Client: The target is arsenate reductase from Cytophagales: MSLKIYGIKNCDTMKRAFQLLEEKGIAYELMDYKKNAPDSALLSSFAEKLGYDTLVNRKGSTFRQLSDAEKALMDSPSTGLPILLQKSSMIKRPIALFPDGSVVAGLDGLMEKVK

The starting minibinder is: NDYFDPEAGAEKRLREYQAEYRKVLREYRRKLRAYRRKGGRSAKLAKELDNLEQDLYDLIDQIEAKEAQLRAIRAAKQ

In silico complex, binder last:
Amino acid sequence: MSLKIYGIKNCDTMKRAFQLLEEKGIAYELMDYKKNAPDSALLSSFAEKLGYDTLVNRKGSTFRQLSDAEKALMDSPSTGLPILLQKSSMIKRPIALFPDGSVVAGLDGLMEKVK
Amino acid sequence: NDYFDPEAGAEKRLREYQAEYRKVLREYRRKLRAYRRKGGRSAKLAKELDNLEQDLYDLIDQIEAKEAQLRAIRAAKQ
């Protein structure tokens, strides 16, 4: 089992994550949300390990363009996770899943984990 | 390399995101026309359009972040 890095390939945060891992000589597999949409079980596992609020990117334009009703649905994992499955741009990136099963979120979390 | 010349690196990245934005926008418009020709009833095209819309929003976010980075770099040189 190898380190898996989840996210959207074409963004600065992901490029910086790849550079960090490559500079440290750490092998990884990119799990691009746009090529291979995460399934419900994976997102539920991330929500449980990281916290649902950590999993939702509220700062991007995809979230800002949601209707008020959709934004309200994002307040709870039971209603928000199905929307995340449909709109992967709102899923936190990067998310690193390590071979030991541990999960970290964000570039800062990744940098701390790999030193 | 971005950290040897941060301004040049940010400018290059901005141009790359802008080019990708134009490419995705062309594809979006093409699929939107196809969707309308089918009377707005193709679930496959609706999903593809939603995905392209998300891509455009992601690129807008990257472009705005890079423009802000460039403003900060240039301000620090003054």

Consultant: All structures and effects here are computed predictions, with no experimental confirmation.

Client: What does K47R, in the binder's second helix, do?

Consultant: It is predicted to be neutral, so the starting design stays. K47 only grazes target Q86, and arginine finds no lasting partner. Binder R13 and D58 lose their salt bridges to target D12 and K34, respectively, at no evident cost.

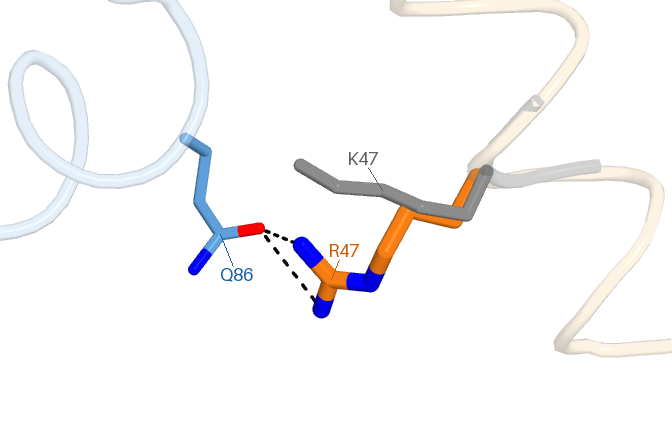
K47R beside target Q86, with the old side chain gray, the new one orange and the target blue. The close-ups each come from a single predicted structure, whose polar contacts are dashed; some don't hold up in repeat predictions, and the text doesn't count them.

Client: And D58Y, on the same helix?

Consultant: The prediction is deleterious, and D58 remains. The aspartate forms a salt bridge with target K34 and a hydrogen bond with target S89. With tyrosine, the binder cannot be placed reliably, perhaps because a bulky, uncharged ring suits this polar site poorly.

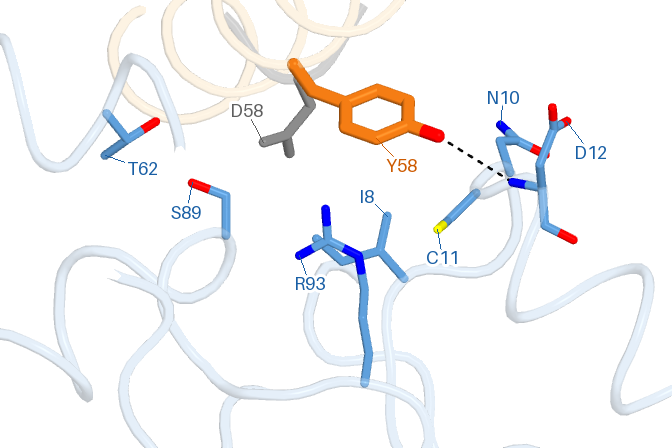
D58Y with nearby target residues, including N10, S89 and R93.

Client: What about D55E with D61Q, both in the second helix?

Consultant: Together they are predicted to be strongly deleterious, and neither is kept. Binder D55 pairs with target K34, while binder D61 rests against target G60 and S61, hydrogen-bonds to S61 and forms a salt bridge with R64. The variant has no dependable binding position. Extra length at 55 or lost charge at 61 could be responsible.

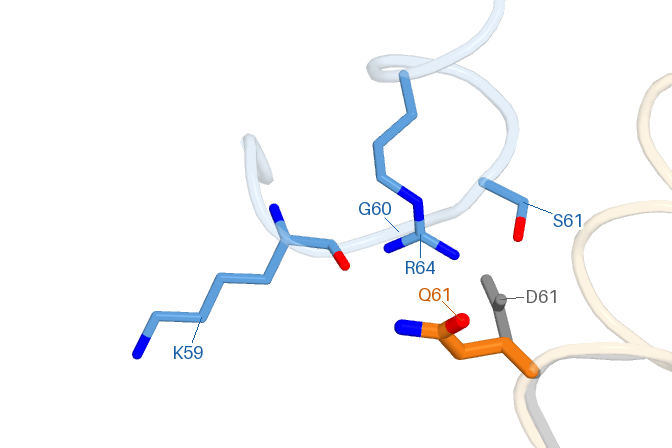
D61Q overlaid on the earlier design's pose, near target K59, G60, S61 and R64.

Client: How do Q54T and Q62A fare on that helix?

Consultant: This step is predicted to be strongly deleterious, so both glutamines stay. Binder Q54 hydrogen-bonds to the target backbone at Q86, S88 and S89. Binder Q62 touches target C11 and bonds to the backbone of D12. Shorter side chains may fail to reach these partners, but the variant's placement is uncertain and the two effects cannot be separated.

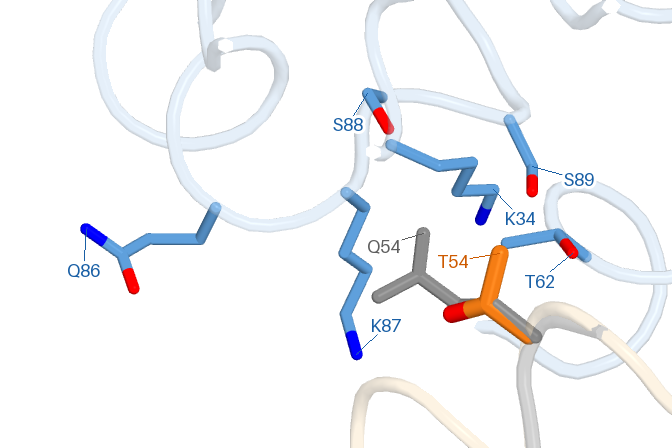
Q54T overlaid on the earlier design's pose, near target residues including Q86, K87, S88 and S89.

Client: What happens with D50N, a turn before position 54?

Consultant: It is predicted to be strongly beneficial, giving the best design so far. Aspartate forms a salt bridge with target K87, whereas asparagine hydrogen-bonds to both K87 and the backbone of target Q86. Binder Y57 also gains packing against target T62. An amide can donate a hydrogen bond to a backbone carbonyl, which a carboxylate cannot, and that may explain the gain.

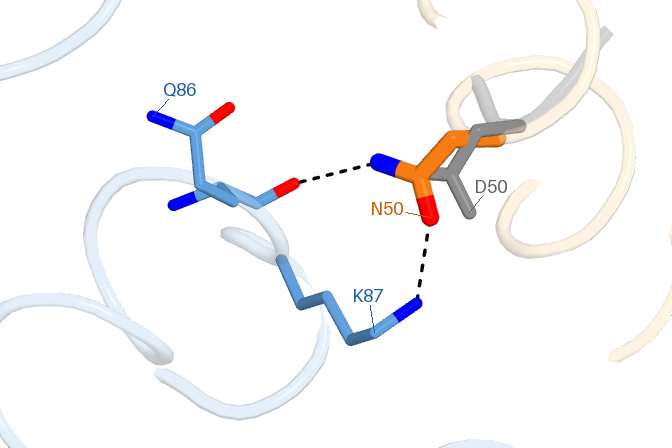
D50N beside target Q86 and K87.

Client: With N50 in place, what does Q54Y do?

Consultant: A strongly deleterious effect is predicted, and Q54 stays. Besides its backbone bonds, the glutamine now lies against target K87 and S89 and hydrogen-bonds to the S89 side chain. Tyrosine leaves the complex unresolved, plausibly because its ring cannot reproduce the amide's bonding geometry.

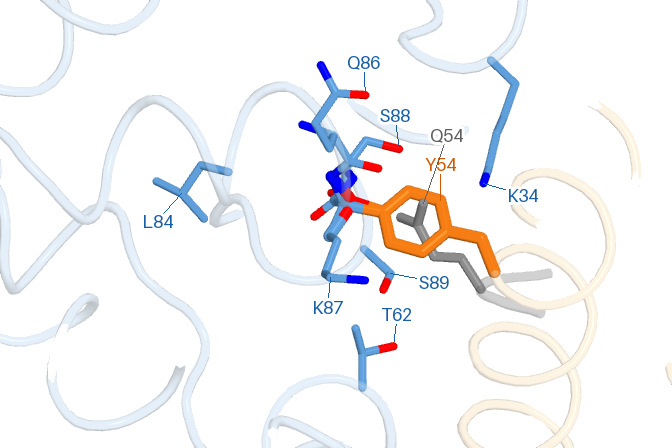
Q54Y among target residues including Q86, K87, S88 and S89.

Client: And E20F in the first helix, combined with D55T?

Consultant: The pair is predicted to be strongly deleterious and is dropped. Binder E20 only brushes target N10, while D55 has its salt bridge to target K34. No reliable arrangement emerges for the variant. Losing that bridge is a reasonable suspect, though the phenylalanine could also contribute.

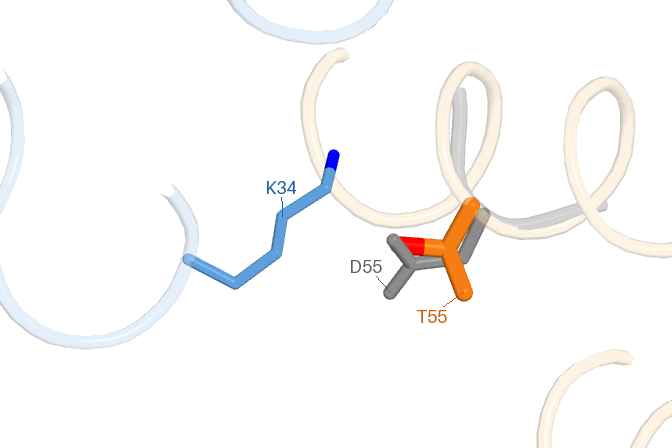
D55T overlaid on the earlier design's pose, beside target K34.

Client: What does N50E do?

Consultant: Glutamate is predicted to be deleterious, so N50 is retained. A salt bridge to target K87 replaces the asparagine's hydrogen bonds. Binder K47 gains a bond to target Q86, but Q54 loses its packing and side-chain bond with target S89, and Y57 leaves target T62. Both acids trail asparagine, suggesting that backbone bonding matters more here than charge pairing.

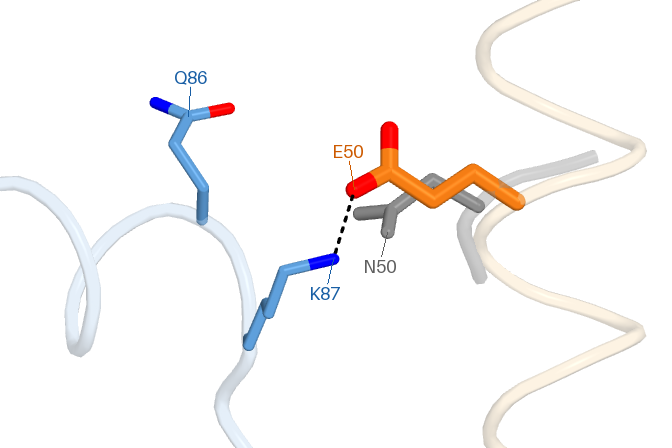
N50E beside target Q86 and K87.

Client: How about Q54M?

Consultant: The predicted effect is strongly deleterious, and glutamine stays. Methionine still lies against target K87 and S89, but the glutamine's hydrogen bonds vanish, and binder Y17 loses its packing with target N10. Similar size is apparently insufficient without the amide.

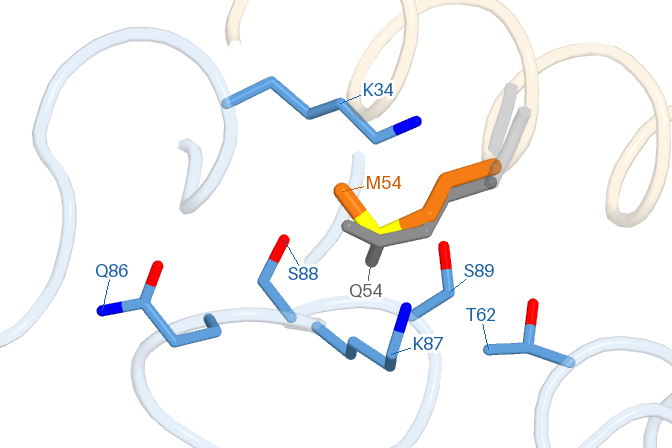
Q54M among target residues including Q86, K87, S88 and S89.

Client: And D55Q by itself?

Consultant: It is predicted to be strongly deleterious and is discarded. Glutamine cannot form the salt bridge to target K34, and the binder's position becomes uncertain. Given the earlier glutamate and threonine variants, this site may need both negative charge and short reach, although each of those carries a second substitution.

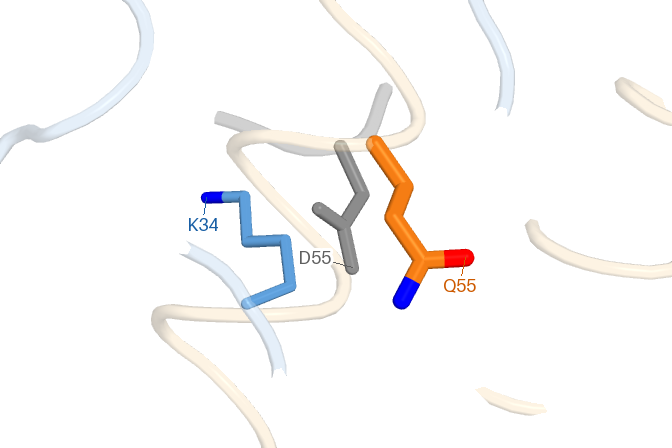
D55Q beside target K34.

Client: What comes of P6S, in the binder's opening loop, with E64M in the second helix?

Consultant: This step is predicted to be beneficial, and both substitutions join the best design so far. Neither position holds a lasting target contact before or after, but binder F4 now settles against target K15, R16 and Q19. Removing proline might let the loop rearrange, though neither substitution can be credited alone.

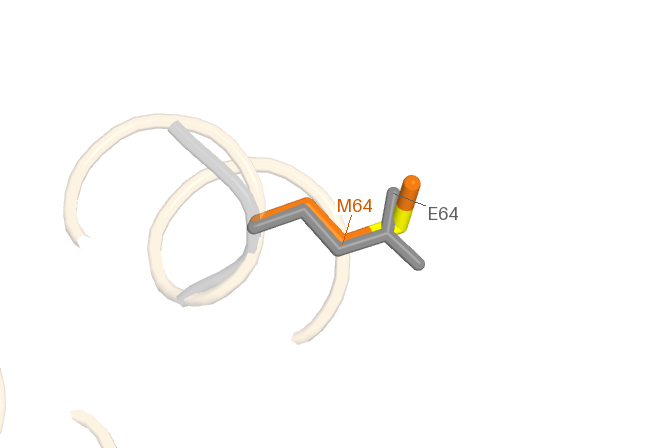
E64M, with no target residue close enough to be drawn.

Client: From there, what does Y57T do in the second helix?

Consultant: The prediction is strongly deleterious, so Y57 remains. Tyrosine spans target S61, T62 and Q65, whereas threonine reaches only S61. Binder N50 loses its bond to target K87, and Q54 loses its packing and side-chain bond with target S89. Binder Q62 gains a backbone bond to target N10, evidently too little to compensate. The ring may help seat its neighbors.

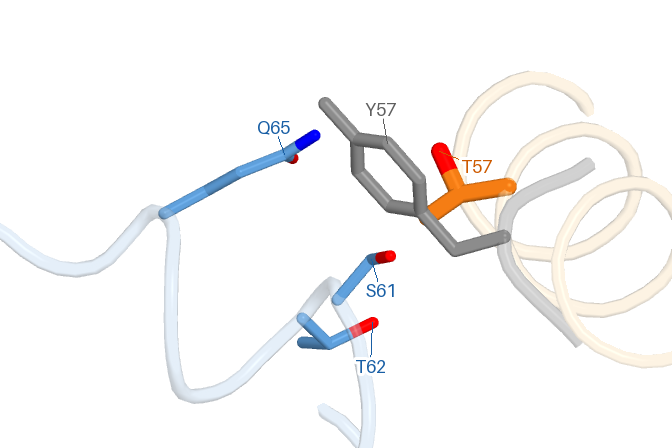
Y57T beside target S61, T62 and Q65.

Client: What about D61N?

Consultant: Asparagine is predicted to be strongly deleterious here and is not kept. D61 hydrogen-bonds to target S61 and pairs with target R64, and without it no trustworthy complex emerges. Since asparagine preserves size, lost charge is the likely cause, which also fits the step containing D61Q.

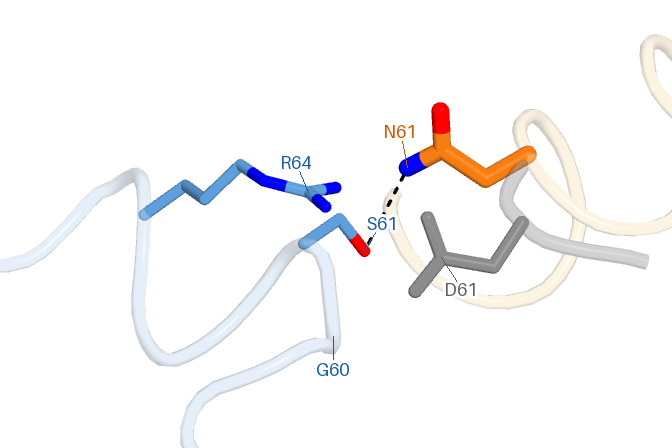
D61N beside target G60, S61 and R64.

Client: And its neighbor, Q62E?

Consultant: A beneficial effect is predicted, making this the best design so far. Like glutamine, glutamate touches target C11 and hydrogen-bonds to the backbone of target D12. It also brings negative charge near that aspartate, and binder R13 loses its packing with target K15. A carboxylate may accept the backbone bond more strongly, but the contacts alone do not explain the gain.

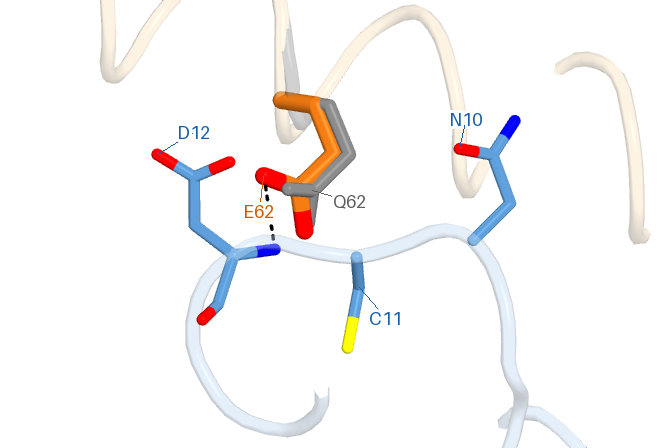
Q62E beside target N10, C11 and D12.

Client: How does L59A, on the same helix, fare?

Consultant: It is predicted to be neutral, and L59 stays. Leucine only skims target N10 and alanine makes no steady contact, so this side chain seems to add little to the interface.

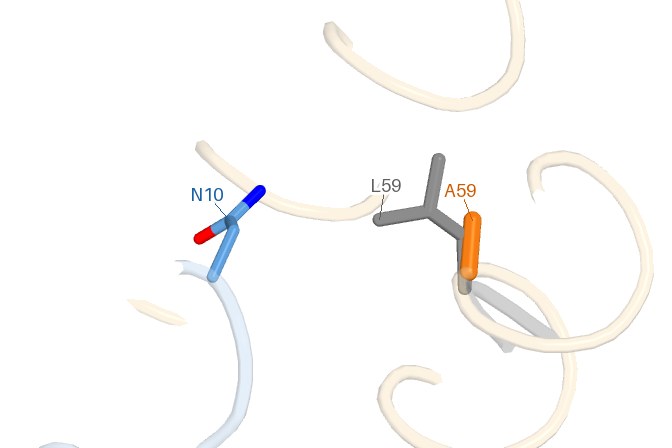
L59A beside target N10.

Client: And Y17N, in the first helix?

Consultant: The predicted effect is neutral, so Y17 is retained. Tyrosine lies against target N10 and D12 and hydrogen-bonds to the backbone and side chain of D12. Asparagine keeps none of this, and binder D58 loses its salt bridge to target K34. The contacts do not explain why these losses cost so little.

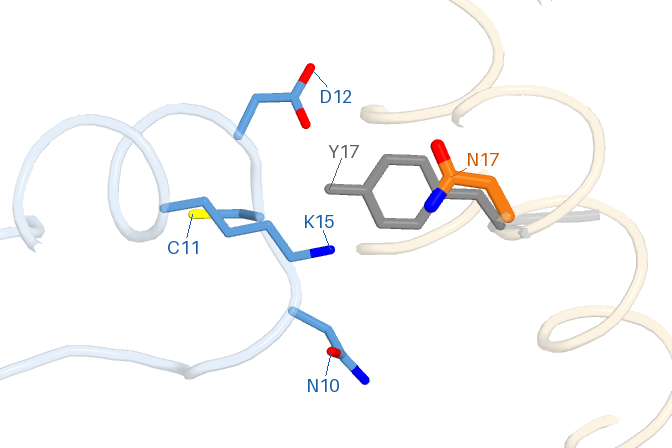
Y17N near target N10, C11, D12 and K15.

Client: Which design is best overall?

Consultant: The one carrying P6S, D50N, Q62E and E64M, predicted to be far better than the start, with a confidently modelled interface: NDYFDSEAGAEKRLREYQAEYRKVLREYRRKLRAYRRKGGRSAKLAKELNNLEQDLYDLIDEIMAKEAQLRAIRAAKQ

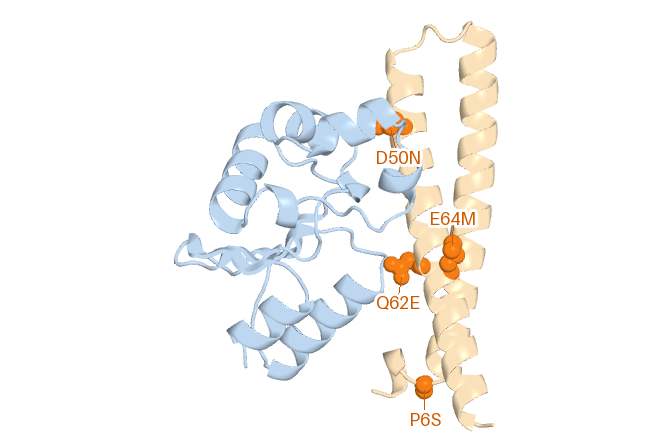
The whole final complex, with the target pale blue, the binder pale orange and side chains that differ from the start as orange spheres.

Client: What does this target want from a binder?

Consultant: The predictions favor a largely polar face on the binder's second helix. At one end, the amides N50 and Q54 bond to the target backbone from Q86 to S89. The short acids D55 and D58 meet target K34, and D61 meets target S61 and R64. Among them, the broad ring of Y57 covers target S61, T62 and Q65. Glutamate is favored over glutamine at 62, beside target C11 and D12. P6S and E64M are favored as a pair, accompanied by binder F4 packing against target K15, R16 and Q19.

The predictions disfavor an acid at binder position 50, tyrosine or methionine at 54, threonine at 57, and the uncharged replacements seen at 55, 58 and 61. Swapping acid for amide helps at 50 and hurts at 61, so each site has to be judged by its partners. Positions 17, 47 and 59 tolerate the substitutions discussed, and Y17 shows that a well-connected residue need not be essential to predicted binding.